A binder to this putative kinase from Paracoccaceae faced a mixed chemical problem: on a largely helical surface, methionines and aromatic rings that could be buried lay beside carboxylates that would be costly to strip of water. Nothing was tested at the bench; all structures and effects on binding were model predictions.

Target sequence: MIDWTQVDEMKLEMGTGFNEVVSMFLDEVGEVIARLESGADPETLGADLHFLKGATLNLGFSDFADMCESGERLVQQDRGDAVDIDALLVCYRASREVFCARLALNAA

Starting nanobody (VHH) sequence: QVQLQESGGGLVQAGGSLRLSCVASGRDFTQGFIVWFRQAPGKERKFVAAIMQYRIGMAESVKGRFTISRDNAKNTVHLQMNSLKPEDTAVYYCHSMINQMVQVYWGKGTQVTVSS

This is the structural model for those sequences.
Amino acid sequence: MIDWTQVDEMKLEMGTGFNEVVSMFLDEVGEVIARLESGADPETLGADLHFLKGATLNLGFSDFADMCESGERLVQQDRGDAVDIDALLVCYRASREVFCARLALNAA
Amino acid sequence: QVQLQESGGGLVQAGGSLRLSCVASGRDFTQGFIVWFRQAPGKERKFVAAIMQYRIGMAESVKGRFTISRDNAKNTVHLQMNSLKPEDTAVYYCHSMINQMVQVYWGKGTQVTVSS
């Protein structure tokens, strides 16, 4: 679910700035997630999945990033209606909960 | 591969200003996350500022004095530092999180020295 080796390495590199950078990543990702929760837009779905893949991979959300990549490939094949948005959201929420709990961050 | 080059450091009197630049070669900054850190001798590296696709973050100690901006056409991020204090003395590093990979790219740093 989470690549904790990657997260621990990022924490060591960033030192005292880690929580602020992580919070900024989570806020930016959260805006895109909120759009998906309101209903996927076929015109933006591919770009949103591409963004979510890259941003959450930086947070070590390896399972969620893989789902975003698979969804992105479906959109590229003109099969965007086959993307399981509900499954993506469940994986994201589970990943975020585990991530924030271990790092002692507030789940917002 | 990404190479980062910081510039714009120097010696400045307290209350003065400096503008740091971070230039990337070989990669596009347009979707990258760029973070400035600073490190005084014998101290741990500390976060200064970050610029992402939609958001800017600033350390509390520099809010209102520093601003961060990005010129995507030149693959450059700027850190404008105003009202400099001796406590801002450090080597300033640019750090990049580009291309969905967790490869840490650091520049050599640029020295900022603020005299009282």

Residues were numbered sequentially along each chain, not by an antibody scheme. Each round made mutations in the nanobody and was compared with the current lead, initially the starting design.

Round 1 changed Met52 to Leu and Arg55 to Gly in CDR2, which was predicted to be detrimental to binding. Met52 had rested against target Met24, Phe25 and Glu28, while Arg55 had lain along target Asp27 and formed a salt bridge with Glu31. The variant could not be placed reliably, so the two effects remained unresolved.

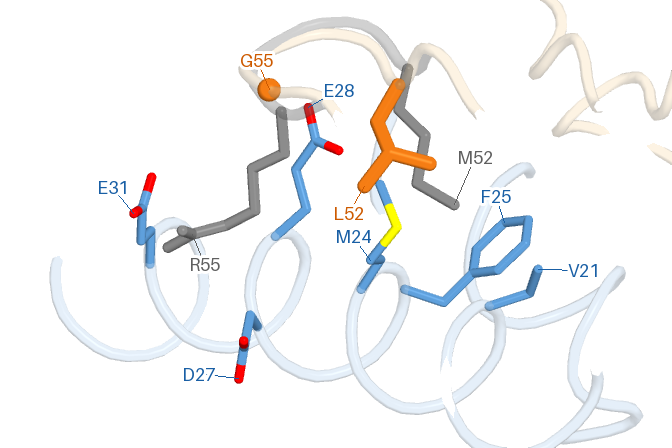
Met52 to Leu and Arg55 to Gly, overlaid on the earlier pose near target Met24, Phe25 and Glu31, with old side chains gray, new ones orange and target residues blue. Throughout, dashed lines are the polar contacts of just the one model drawn; only those that persist from model to model count as bonds in the text.

In round 2, Tyr54 to Ser with Arg55 to Leu destabilized the modelled complex. Tyr54 had touched target Glu28 and hydrogen-bonded to it through the backbone. No dependable pose emerged, but leucine could not have replaced arginine's charge pairing with target Glu31.

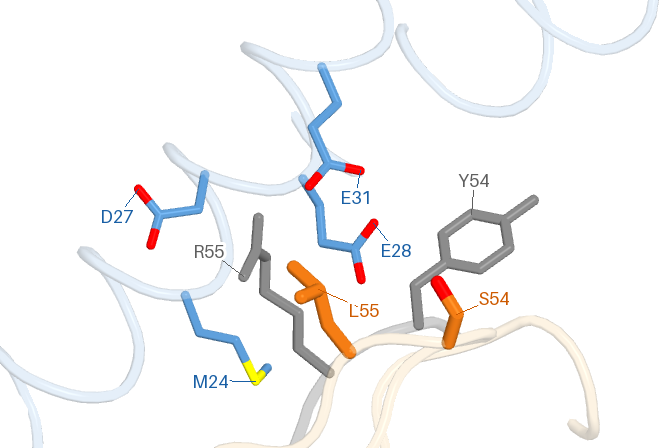
Tyr54 to Ser and Arg55 to Leu beside target Asp27, Glu28 and Glu31.

Round 3, Ile56 to Thr in CDR2 and Gln100 to Asp in CDR3, likely left complex formation unaffected. Before and after, position 56 only grazed target Met24, and position 100 target Lys53 and Leu57, suggesting that both were peripheral. Neither mutation was kept.

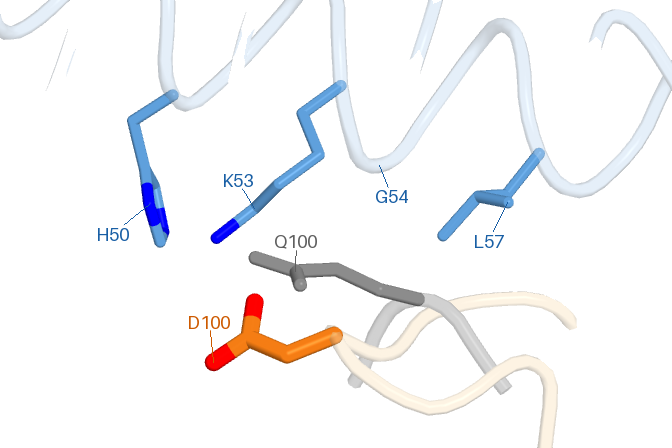
Gln100 to Asp near target Lys53 and Leu57.

In round 4, Arg55 to Lys with Gly57 to Lys in CDR2 was computed to be neutral for binding and was not retained. Lys55 preserved the salt bridge to target Glu31 but left Asp27. Lys57 added a hydrogen bond to target Ser23 and packing against Met24, perhaps offsetting the lost backbone hydrogen bonds from binder Gln53 and Tyr54 to target Glu28.

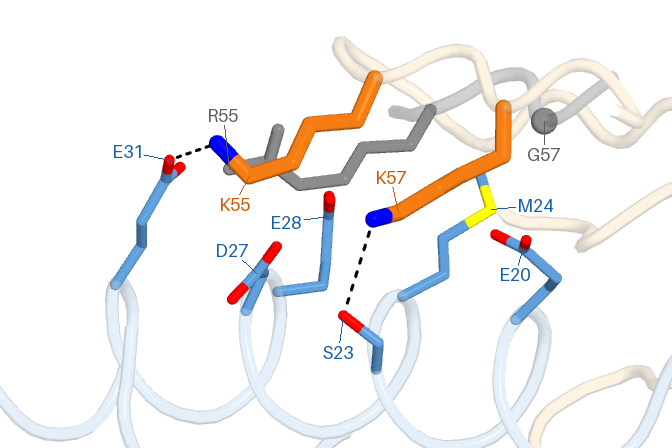
Arg55 to Lys and Gly57 to Lys near target Ser23, Met24 and Glu31.

Round 5 combined Gln53 to Lys with Arg55 to Trp and was predicted to destabilize the complex. Gln53, in CDR2, had contacted target Glu28 and Phe51. The variant's placement was uncertain, although every variant so far lacking a positive charge at binder position 55 had fared worse.

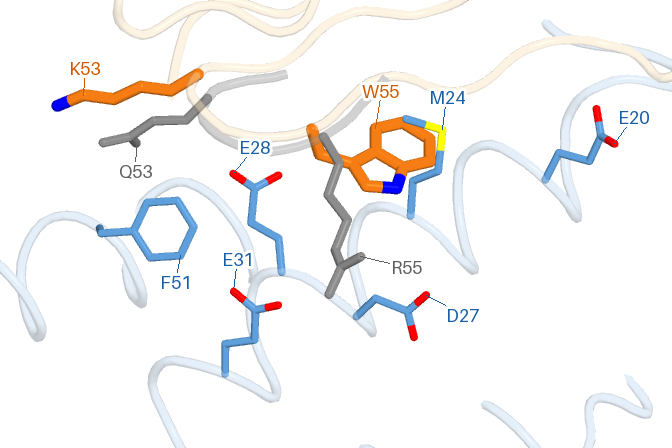
Gln53 to Lys and Arg55 to Trp, superimposed on the earlier pose near target Glu28, Glu31 and Phe51.

In round 6, Met52 to Ile with Val102 to Asp in CDR3 likely favored complex formation, and the variant became the current lead. Ile52 kept methionine's partners and also reached target Phe51, while binder Arg55 gained a salt bridge to target Glu28 as the backbone hydrogen bonds to that residue disappeared. Asp102 gave up valine's contact with target Gln6 and found no stable partner. Improved packing by the branched isoleucine was a plausible cause, though it was not isolated.

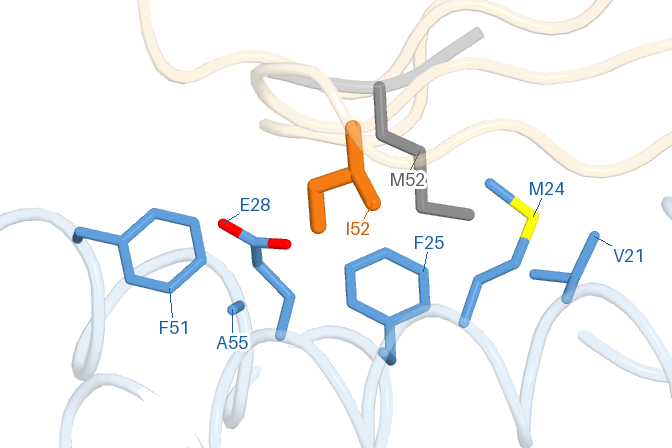
Met52 to Ile among target Met24, Phe25, Glu28 and Phe51.

For binding, the round 7 pair, Val35 to Lys in CDR1 and His95 to Lys in CDR3, was predicted to be detrimental. Val35 had brushed target Met14, and His95 had hydrogen-bonded to target Glu13. Both lysines formed salt bridges with Glu13, but the pose shifted: framework Phe37 lost target Met14, and framework Phe47 moved from target Gly17 and Glu20 to Met14. The new ion pairs apparently did not repay the disturbed packing.

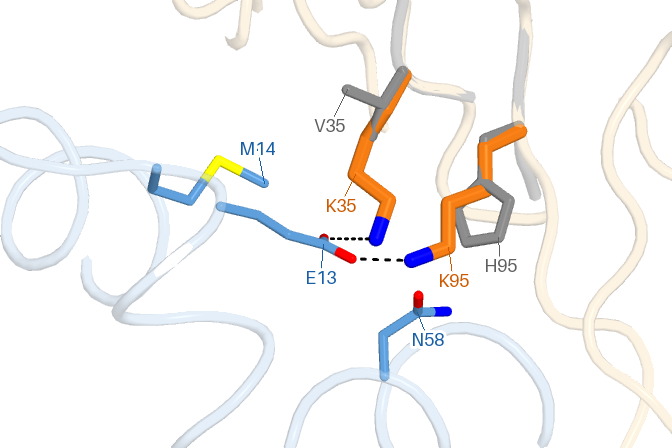
Val35 to Lys and His95 to Lys near target Glu13 and Met14, with the old binder overlaid on the new pose.

Round 8, Phe33 to Glu in CDR1 and Gln100 to Thr, destabilized the computed complex, leaving no trustworthy pose. Phe33 had sat against target Val21 and Phe25, whereas Gln100 had only skimmed the target. A carboxylate facing that nonpolar patch was the more probable liability.

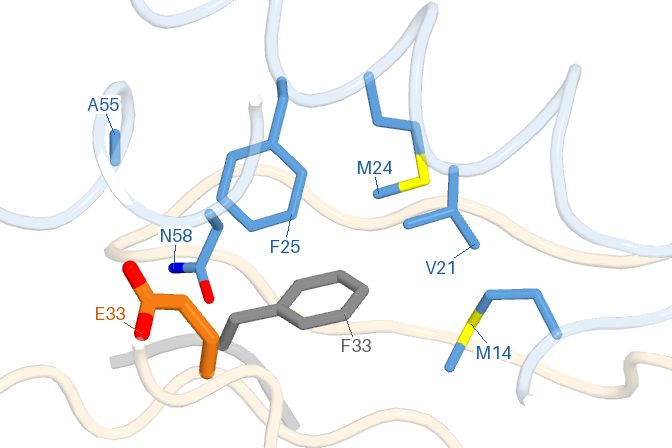
Phe33 to Glu near target Val21 and Phe25.

In round 9, Val35 to Thr with Gln53 to Lys likely disfavored complex formation. Thr35 lost valine's light contact with target Met14. Lys53 still lay against target Glu28 and Phe51, but brought its charge near target Arg35 without forming a salt bridge, possibly incurring uncompensated repulsion.

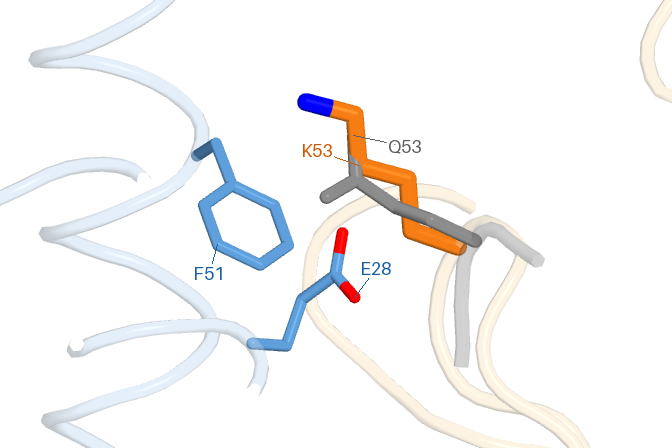
Gln53 to Lys beside target Glu28 and Phe51.

Round 10 introduced Gly57 to Arg and, in CDR3, Met97 to Arg, a pair predicted to be neutral for binding and not kept. Arg57 added a salt bridge with target Asp27. Arg97 retained methionine's contacts with target Met10 and Asn58 and paired with Glu13, but relinquished Met14. Binder Arg55 also left target Met24, so lost packing may have cancelled the electrostatic gains.

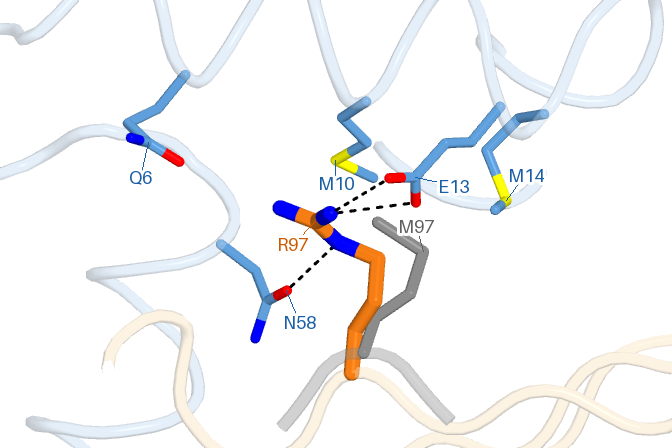
Met97 to Arg near target Met10, Glu13, Met14 and Asn58.

In round 11, Arg55 to Ser with Gly57 to Asp strongly destabilized the modelled complex, and no reliable pose was found. The pair removed the partner of target Glu28 and Glu31 and put an acid where glycine had approached target Glu20. Both mutations presumably suited this negative surface poorly.

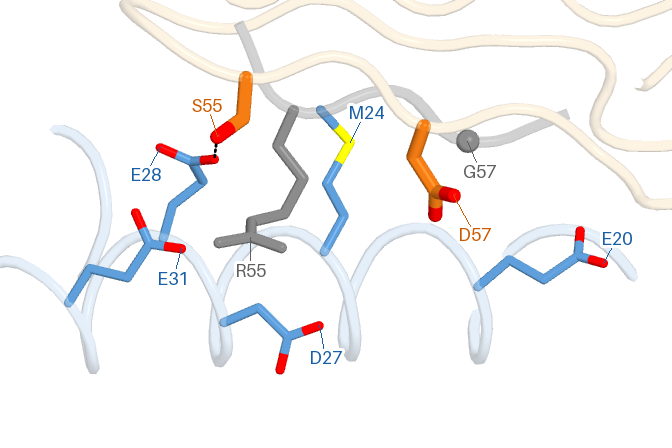
Arg55 to Ser and Gly57 to Asp near target Glu20, Asp27, Glu28 and Glu31.

Round 12, Phe33 to Leu with Met97 to Arg, was predicted to favor complex formation strongly and gave a new current lead. Leu33 kept phenylalanine's contacts with target Val21 and Phe25 and added Met14. Arg97 again exchanged target Met14 for a salt bridge with Glu13, and hydrogen-bonded to Asn58. Given the neutral result in round 10, leucine may have supplied the packing that arginine gave up, although Leu33 was never examined alone.

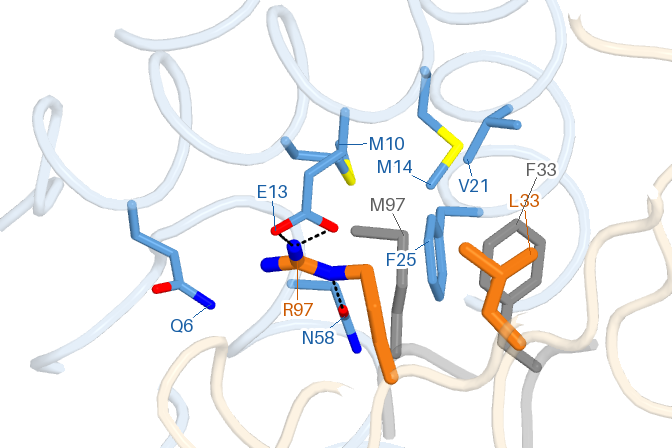
Phe33 to Leu and Met97 to Arg near target Glu13, Met14, Val21 and Phe25.

In round 13, Val35 to Thr with Ile56 to Val was computed to be neutral for binding and was set aside. Thr35 loosened the contact with target Met14, while Val56, like isoleucine, scarcely reached target Glu20 and Met24. This tolerance of Thr35 pointed toward binder Lys53 as the problem in round 9, although the current lead had since changed.

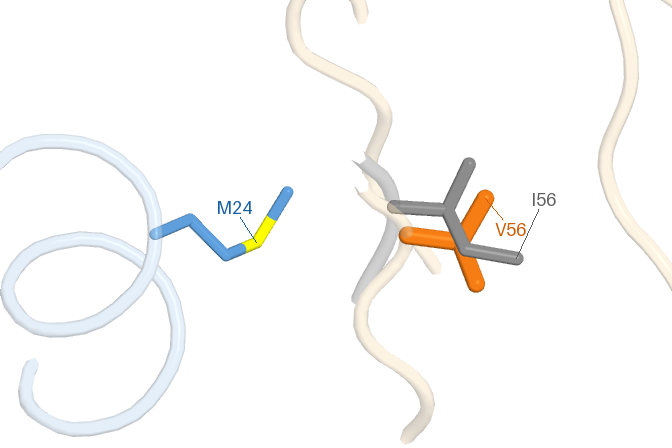
Ile56 to Val beside target Met24.

Round 14 made Ala50 to Phe and Ile52 to Leu in CDR2, greatly destabilizing the predicted complex. Phe50 touched target Met24, as alanine had, but Leu52 lost isoleucine's hold on target Met24, Phe25 and Phe51, and binder Arg55 left target Asp27. The bulky ring may have displaced the loop, or leucine's branching may have fitted poorly, which would also agree with round 1.

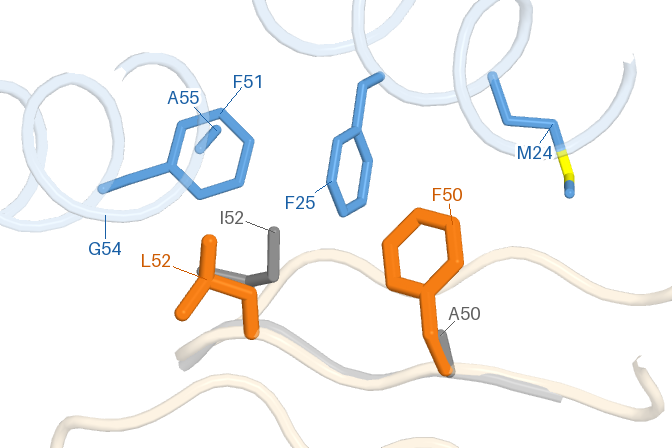
Ala50 to Phe and Ile52 to Leu near target Met24, Phe25 and Phe51, with the old binder overlaid on the new pose.

In round 15, Gln53 to Arg with Asn99 to Leu in CDR3 likely favored complex formation, and both entered the current lead. Arg53 stayed against target Phe51 and, unlike the earlier lysine, formed a salt bridge with Glu28, perhaps compensating for nearby target Arg35. Asn99 had hardly touched the target, whereas Leu99 packed against its Gln6, Leu57 and Asn58. Binder Arg55 also gained a salt bridge to target Asp27, and binder Arg97 a hydrogen bond to target Gln6. Either mutation could have contributed.

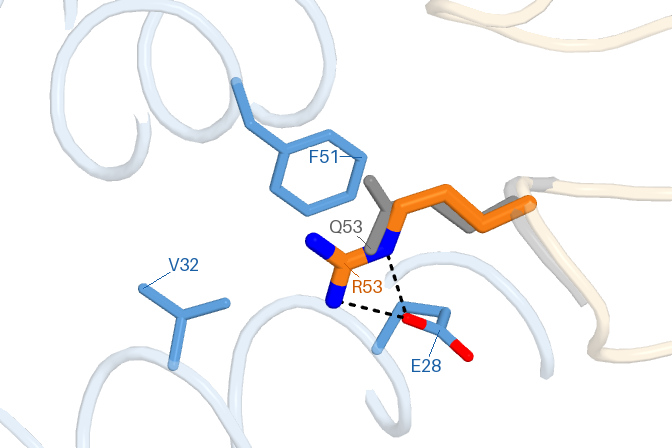
Gln53 to Arg near target Glu28, Val32 and Phe51.

For binding, Ile52 to Val with Leu99 to Ser in round 16 was predicted to be detrimental. Val52 kept all of isoleucine's partners, but Ser99 exchanged leucine's contacts for target Gly54, and binder Arg97 lost its hydrogen bond to target Gln6. The contacts implicated serine, without excluding looser packing by the smaller valine.

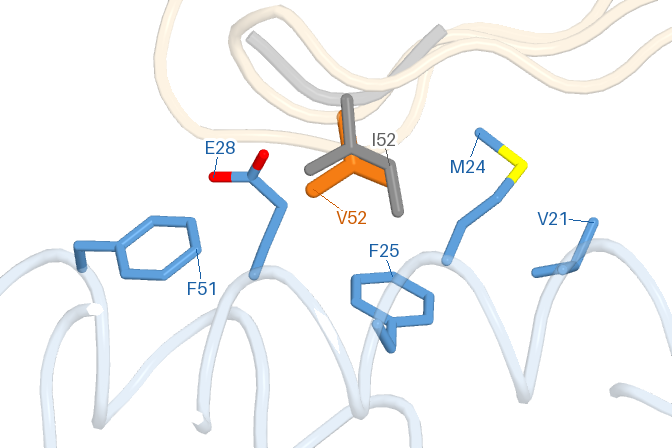
Ile52 to Val among target Met24, Phe25, Glu28 and Phe51.

The round 15 design was the best overall, with a confidently modelled interface and a large predicted improvement over the start. It carried Phe33 to Leu, Met52 to Ile, Gln53 to Arg, Met97 to Arg, Asn99 to Leu and Val102 to Asp.

Final sequence: QVQLQESGGGLVQAGGSLRLSCVASGRDFTQGLIVWFRQAPGKERKFVAAIIRYRIGMAESVKGRFTISRDNAKNTVHLQMNSLKPEDTAVYYCHSRILQMDQVYWGKGTQVTVSS

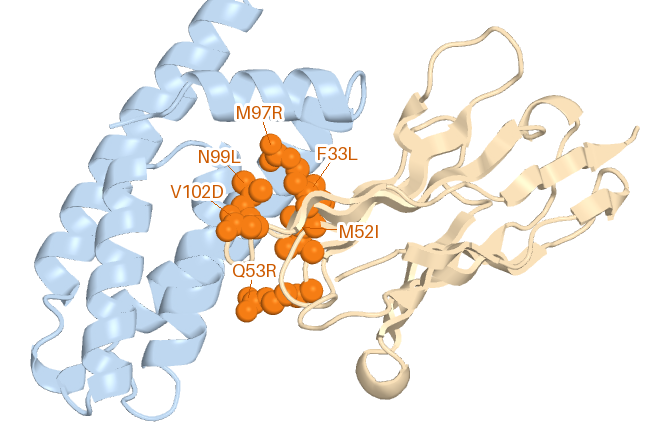
The whole final complex, with the target pale blue, the binder pale orange and side chains differing from the start as orange spheres.

Overall, the predictions favored well-fitted nonpolar side chains flanked by positive charges. Binder Leu33 and Ile52 covered the target patch of Met14, Val21, Met24, Phe25 and Phe51, supported by a small Ala50 and framework Phe37 and Phe47, while binder Leu99 covered target Leu57. Binder Arg53 and Arg55 engaged the acidic stretch of target Asp27, Glu28 and Glu31, and binder His95 and Arg97 met target Glu13. Binder positions 56 and 100 appeared more permissive.

Although mutations were always paired, the predictions argued against an uncharged residue at binder position 55, acids at 33 or 57, leucine at 52, bulk at 50, lysine at 53 and serine at 99. Extra salt bridges, as from lysines at binder positions 35 and 95, were not favored when they came at the expense of nonpolar packing.